Q: The target is nicolin-1 isoform X3 from Hydra vulgaris: MEEIEYTEYPIKLIGLNDEAIPGCGVIDISFKNVSGTKVAKLSFQNNYTSFITIKGKSVTGNFKTLLKNFRLMKFCHYADDSQNFFSIKSEDLCCNEPLIGLKFILRQPSSQWKCFNIKDIKIYRSTSKINKELEIIEKKINPCNKV

The starting minibinder is: GEEIINLKNVPFSEAFKEALEELIKENKSQQKLLKKFKKKLESGKISKKEFKKMLKKIIKLAEKIGLEDYFEYLYERVDEMKN

In silico complex, binder last:
């Protein structure tokens, strides 16, 4: 799998500066490839977000929901599951068309947490047939292991 | 009784204001309605009932910019907002 190059815009939060009650945030992602890319997988680490919704922006500029209200924390008032790692494959996303961006909508119903977000977002596409052939050739040139 | 949100006491984020401007830009047929709503928010006096009613209309319009779930979340939480 290959990483998709993108620009991530800073999270935009709704709520009071000192009291984000209730909390909602938006992270916009714009892919560098404006002709569109199919997403094979995405991953991130949670940071006190309870629910996430993922929108994909098509090449025509329309948004589609890829994942809605996916739970990241078992209970929003407790820190036990606040920083788990997540990996979501295309099989679990409700979209198979080329995209030019993503929109993450983060929800935190609890007032206990001063801030929330997700970190280390990585987005992948499938390796192309040409790149797979190059990887095979590279393995043949540099065989690992001695006999 | 009907509870009035004084939006001067509940500072909406710049992100919310930006989302409203994007809605206005992308929904030409509804610009008059959305600008009227924006003016009410800026005046700092709107009832919770009126805010919910307007948010319900905005949710459908927000599909075009991928923010309907964001406005749905606000709609669900209006009664929890402090003056």
């Amino acid at each position: 799998m290959e990483e998709i190059e993108y620009t991530e815009y800073p999270i935009k939060l709704i709520g009071l500066n000192d009291e984000a009650i209730p909390g909602c945030g938006v992270i916009d992602i714009s892919f560098k490839n404006v002709s569109g890319t199919k997403v094979a997988k995405l991953s991130f680490q949670n940071n006190y977000t309870s629910f996430i919704t993922i929108k994909g922006k098509s090449v025509t500029g329309n948004f589609k929901t890829l994942l809605k209200n996916f739970r990241l924390m078992k209970f929003c008032h407790y820190a036990d599951d606040s920083q788990n790692f997540f990996s979501i494959k295309s099989e679990d996303l409700c979209c198979n068309e080329p995209l030019i961006g993503l929109k993450f909508i983060l929800r935190q119903p609890s007032s206990q947490w001063k801030c929330f977000n997700i970190k280390d977002i990585k987005i992948y596409r499938s390796t192309s047939k040409i790149n797979k052939e190059l990887e095979i050739i590279e393995k043949k040139i540099n065989p690992c292991n001695k006999v | 009784g009907e509870e009035i949100i004084n939006l001067k006491n509940v500072p909406f984020s710049e992100a919310f204001k930006e989302a409203l401007e994007e809605l206005i830009k992308e929904n030409k047929s509804q610009q008059k309605l959305l600008k009227k709503f924006k003016k009410k928010l800026e005046s700092g006096k709107i009832s919770k009932k009126e805010f919910k009613k307007m948010l319900k209309k905005i949710i459908k319009l927000a599909e075009k910019i991928g923010l309907e779930d964001y406005f749905e979340y606000l709609y669900e939480r209006v009664d929890e907002m402090k003056n």

A: All structures and binding effects here are computed rather than measured, and may be mistaken.

Q: The first trial makes K64V and Y73H in the binder. Lys64 grazes the target's Gly61 and Phe63, while Tyr73 rests on its Gly23 and Cys24 and hydrogen-bonds to the Gly23 backbone. If built, would this variant bind better than the start?

A: Probably not; they are predicted to be about even, so the start remains the incumbent. Val64 makes no lasting contact. His73 lacks the hydrogen bond but lies against the target's Ile14 and Cys24, and new bonds from binder Pro11 and Ser13 may offset the losses.

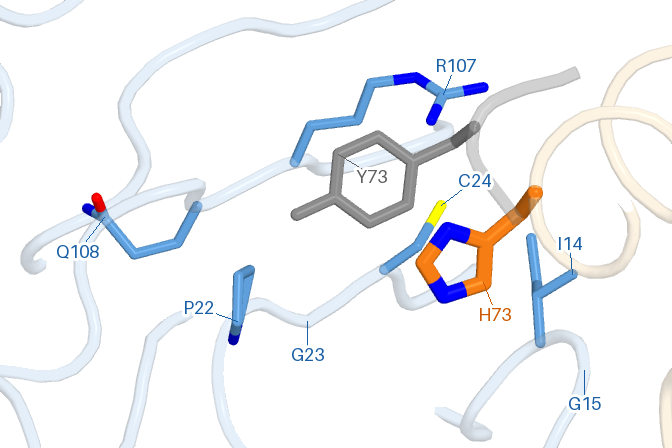
Y73H near target Ile14, Gly23 and Cys24, with the old side chain gray, the new one orange and target residues blue. These views use one predicted model apiece and draw its polar contacts as dashes; the discussion ignores those that don't recur across predictions.

Q: Next come V10Y and F16Q. Val10, in a loop, brushes the target's Leu16, and Phe16, in the first helix, has no stable contact. Do they weaken the interaction?

A: No, it is predicted to tighten, and both edits enter the incumbent. Tyr10 packs against the target's Leu16 and Gln16 against its Ile14. The binder shifts, and its Gly66 and Asp69 gain bonds to target Lys103. Fuller cover of the two hydrophobic residues may help, though neither edit can be credited alone.

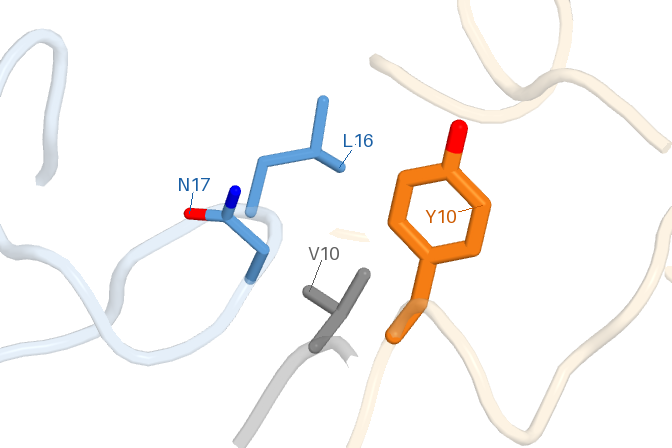
V10Y beside target Leu16 and Asn17.

Q: Take Y73D with M81K. Tyr73, in the fourth helix, now lies across the target's Ile14, Gly15, Gly23, Cys24 and Arg107, and Met81 meets its Leu16. Is the effect enhancing, neutral or detrimental?

A: Strongly detrimental in the prediction, with no reliable binding position. Both edits put charges against largely nonpolar surface, which is probably costly.

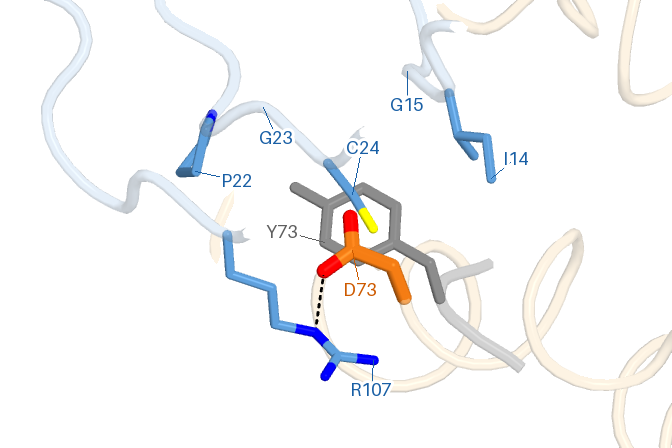
Y73D by target Ile14, Cys24 and Arg107.

Q: With F12W and E76Q, Phe12 skims the target's Asp18 and Glu76 forms a salt bridge with its Arg107. Does the variant retain, exceed or fall short of the incumbent's binding?

A: It is predicted to fall far short. Trp12 finds no consistent partner, and Gln76 only hydrogen-bonds to Arg107. Losing the charge pair may hurt, but so may the bulkier tryptophan.

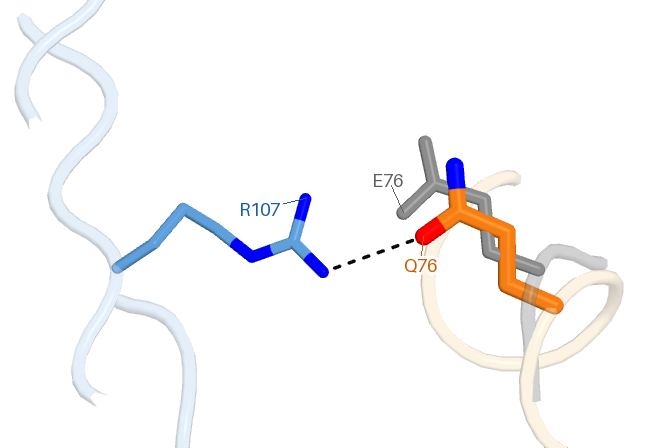
E76Q facing target Arg107.

Q: Y10I and E68Y replace the tyrosine on the target's Leu16 and a glutamate paired with its Lys55. Is this a better binder?

A: No, it is modelled as much poorer, without a dependable pose. Isoleucine may cover Leu16 less well, or a ring may fit badly beside Lys55; the trial cannot separate these.

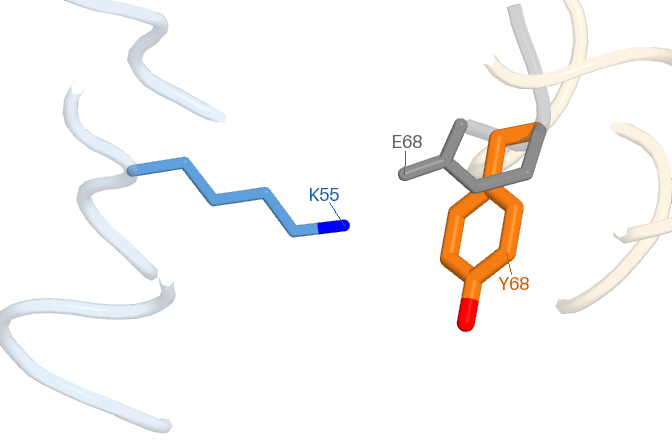
E68Y near target Lys55, overlaid on the earlier pose.

Q: Arg77 leans on the target's Leu16. Is R77L expected to raise or reduce affinity?

A: It is expected to reduce it. Leu77 hardly reaches Leu16, and binder Tyr70 loses a hydrogen bond to target Asp28. Arginine's long hydrocarbon stem seems to span a gap that leucine cannot.

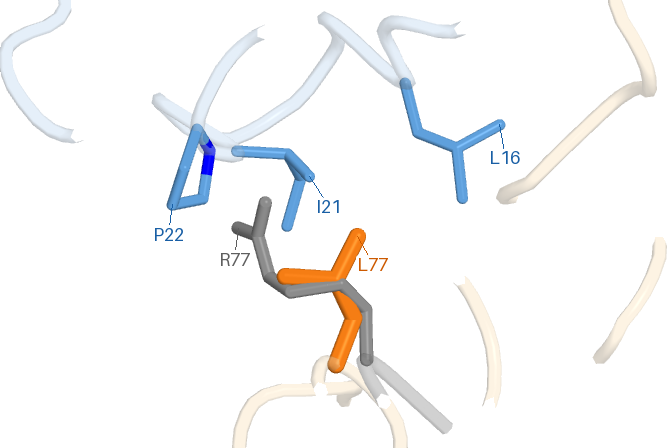
R77L near target Leu16, Ile21 and Pro22.

Q: Now S13D and A15K. Ser13 hydrogen-bonds to the backbone of the target's Leu13, and Ala15 sits against its Lys12. Would this variant beat the incumbent?

A: Probably not; predicted binding is far weaker, and no trustworthy pose emerges. Aspartate cannot donate a hydrogen bond as serine can, and Lys15 would bring like charge to the target's Lys12. Either could be responsible.

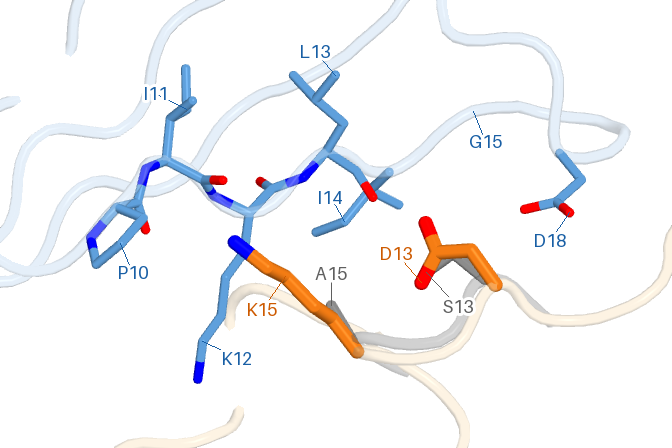
S13D and A15K near target Lys12 and Leu13, overlaid on the earlier pose.

Q: In E72T with E76D, Glu72 has only glancing contact with the target's Lys55, while Glu76 pairs with its Arg107. Does the interaction weaken?

A: Yes, it is predicted to weaken. Thr72 loses steady contact, though Asp76 keeps the salt bridge. The shorter acid may pair less comfortably, or the cost may lie in the charge lost at 72.

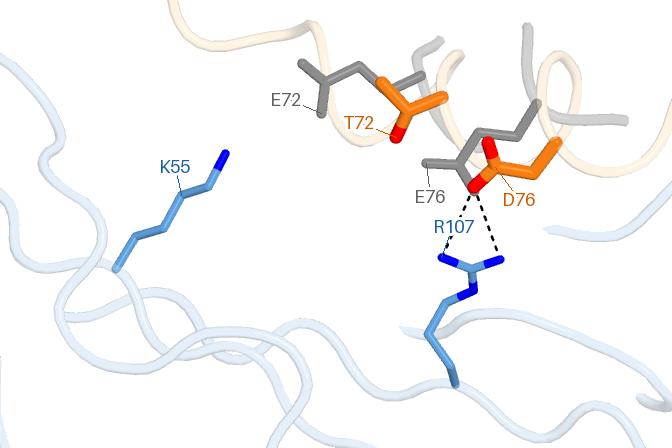
E76D and E72T with target Arg107 and Lys55.

Q: S13P and Y73F alter the serine bonded to the target's Leu13 and the tyrosine over its Ile14 and Cys24. How would you classify the effect?

A: As severely detrimental, with no convincing complex predicted. Each edit removes a hydroxyl, and proline also constrains the loop, so phenylalanine's own effect is unknown.

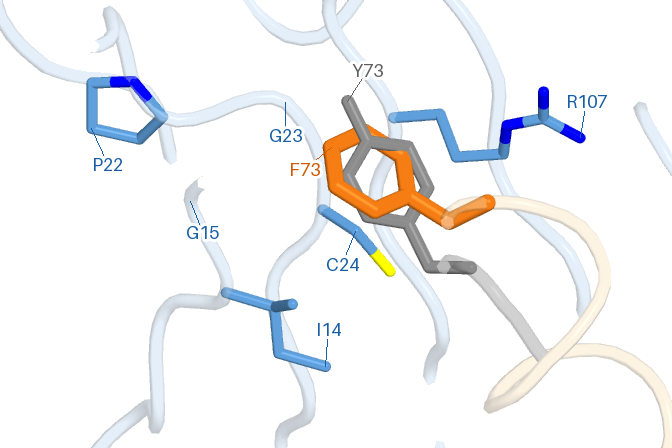
Y73F over target Ile14, Gly23 and Cys24.

Q: Y73R alone changes that same tyrosine, which also touches the target's Arg107. How does binding compare with the incumbent's?

A: It falls far short in the model, and the binder has no assured placement. This isolates position 73. A flexible, positive side chain near Arg107 probably substitutes poorly for a flat, neutral ring, which the histidine tried earlier still supplied.

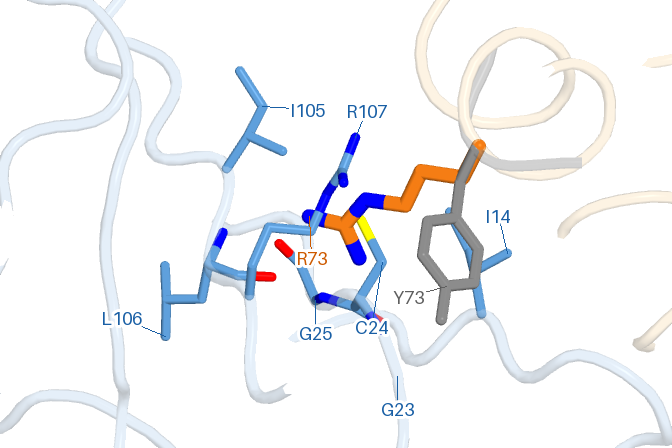
Y73R near target Ile14, Cys24 and Arg107, overlaid on the earlier pose.

Q: N27P comes with Y73D. Asn27, in a loop, has no regular target contact, and Tyr73 covers the patch around the target's Cys24. Does this make a better binder?

A: No, a far poorer one is predicted. It docks differently, with Pro27 against the target's Phe51, Asn69 and Arg107, and Asp73 paired with its Lys68. Losing the ring plausibly unseats the original arrangement.

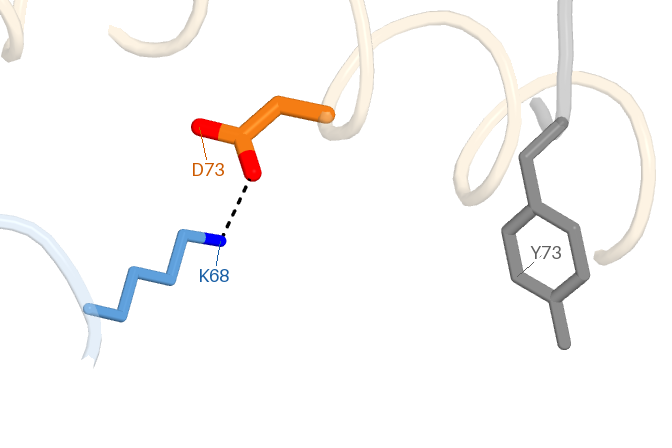
Y73D near target Lys68, with the old binder overlaid on the new pose.

Q: Consider E68Q and D69E. Both old residues form salt bridges with the target's Lys55, and Asp69 also pairs with its Lys103 and touches its Ile105. Should affinity rise or fall?

A: It is expected to rise, and this becomes the incumbent. Gln68 only brushes Lys55, while Glu69 keeps both bridges and the Ile105 contact. Binder Tyr73 and Arg77 gain hydrogen bonds to the target backbone at Gly23 and Pro22, respectively, though Tyr70 loses its bond to target Asp28. One longer acid may serve both lysines better, but the edits are not tested apart.

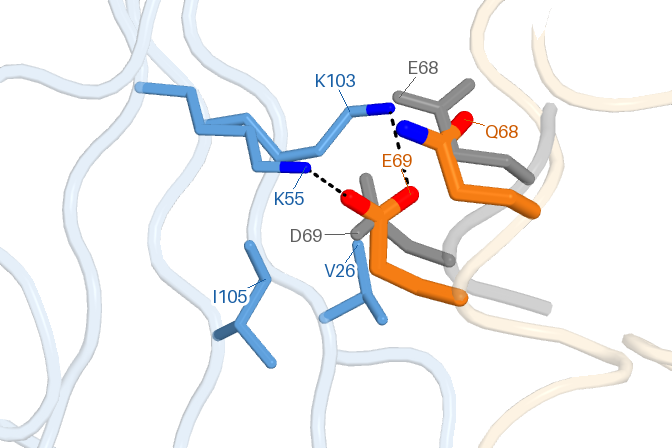
D69E and E68Q by target Lys55, Lys103 and Ile105.

Q: S13L, on its own, replaces the serine bonded to the target's Leu13 backbone. Would it outdo the incumbent?

A: Probably not; it is predicted to trail by a wide margin. The new leucine has no lasting contact, and those two new backbone bonds disappear. A small hydroxyl here appears to anchor the binder, consistent with the aspartate and proline variants.

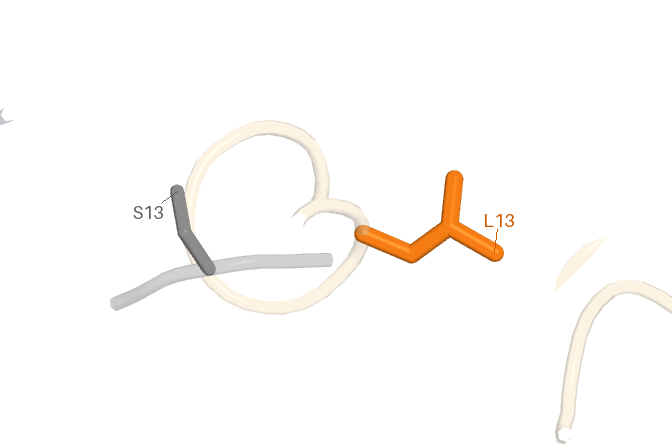
S13L, with the old binder overlaid on the new pose and no target residue close enough to draw.

Q: For E69Q and L74M, Glu69 bridges the target's Lys55 and Lys103, and Leu74 grazes its Leu16. Is the interaction weakened?

A: Yes, greatly, according to the prediction, which offers no firm pose. Neutral glutamine cannot form either salt bridge, a likely cause, although methionine may contribute.

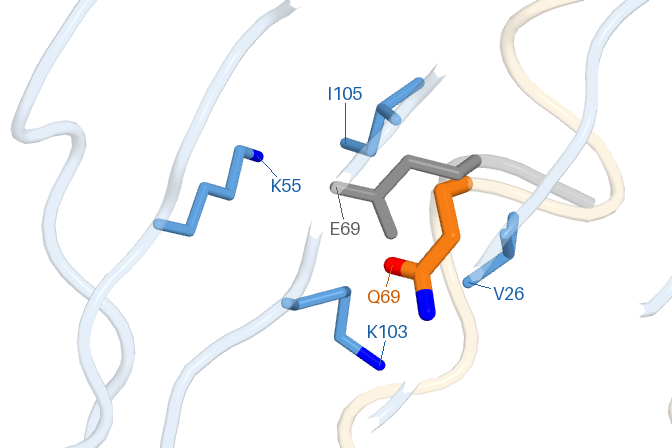
E69Q near target Lys55 and Lys103.

Q: Then E18P and E80D. Glu18 lightly touches the target's Lys12, and Glu80 its Leu16. Enhancing, neutral or detrimental?

A: The computed effect is heavily detrimental, with no credible docking. Such slight contacts hardly explain it, but proline may disrupt the binder's first helix.

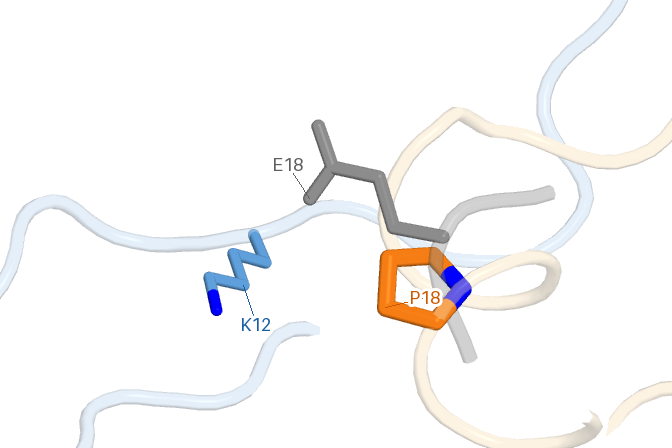
E18P near target Lys12.

Q: S13I and Y73L replace the serine bonded to the target's Leu13 and the tyrosine now bonded to its Pro22 and Gly23 backbone. Is binding retained, exceeded or reduced?

A: Predicted binding drops sharply, leaving the pose uncertain. Neither new side chain can hydrogen-bond, which suggests that hydrophobic bulk is not enough.

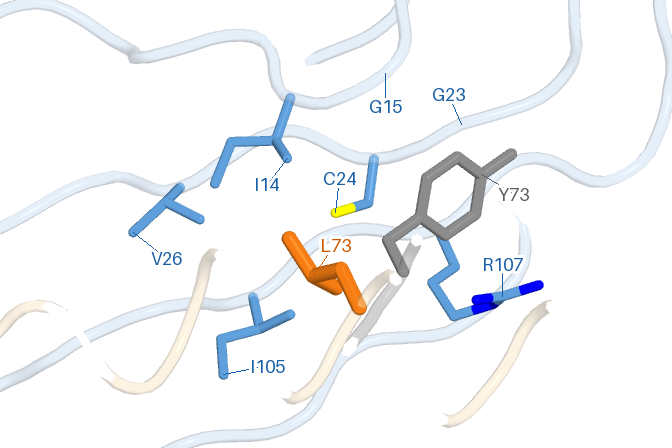
Y73L near target Ile14, Gly23 and Cys24.

Q: L74T changes a fourth-helix leucine that just reaches the target's Leu16. Is this version the better binder?

A: Yes, it is predicted to be, and it becomes the incumbent. Thr74 has no steady target contact, and binder Arg77 loses its bond to target Pro22, so the contacts do not explain the gain.

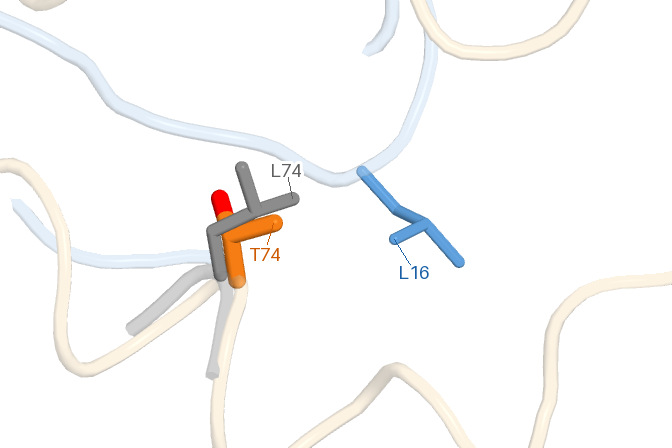
L74T near target Leu16.

Q: Which design is best overall?

A: The one carrying V10Y, F16Q, E68Q, D69E and L74T, predicted to bind far better than the start: GEEIINLKNYPFSEAQKEALEELIKENKSQQKLLKKFKKKLESGKISKKEFKKMLKKIIKLAEKIGLQEYFEYTYERVDEMKN

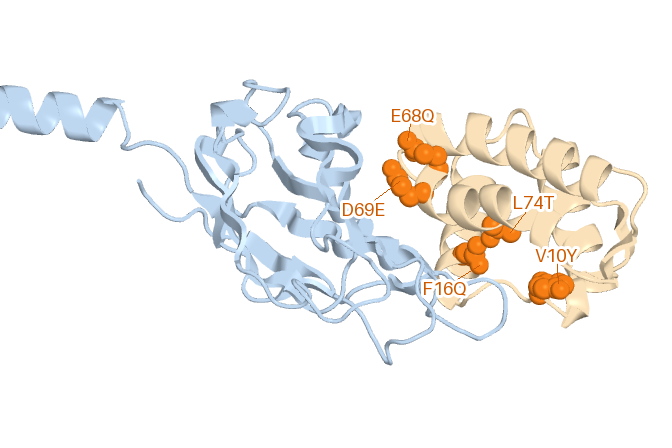
The final complex, with the target pale blue, the binder pale orange and side chains that differ from the start as orange spheres.

Q: What does this target want from a binder?

A: The predictions favor a small hydroxyl, Ser13, against the target's Leu13 backbone, and a ring with a polar group, Tyr73, over its Ile14, Gly23 and Cys24. Single edits support both positions, along with a long side chain, Arg77, reaching the target's Leu16, and threonine over leucine at 74.

On the less direct evidence of contacts and paired edits, they favor acids facing the target's positive residues: Glu69 for Lys55 and Lys103, and Glu76 for Arg107. Binder Tyr10 and Met81 cover the target's Leu16, Gln16 and Tyr70 cover its Ile14, and small Ala15 fits against its Lys12.

They argue against a bulky hydrophobic residue at 13 or a charge at 73 and, more tentatively, against neutralizing either acid or putting proline in the first helix.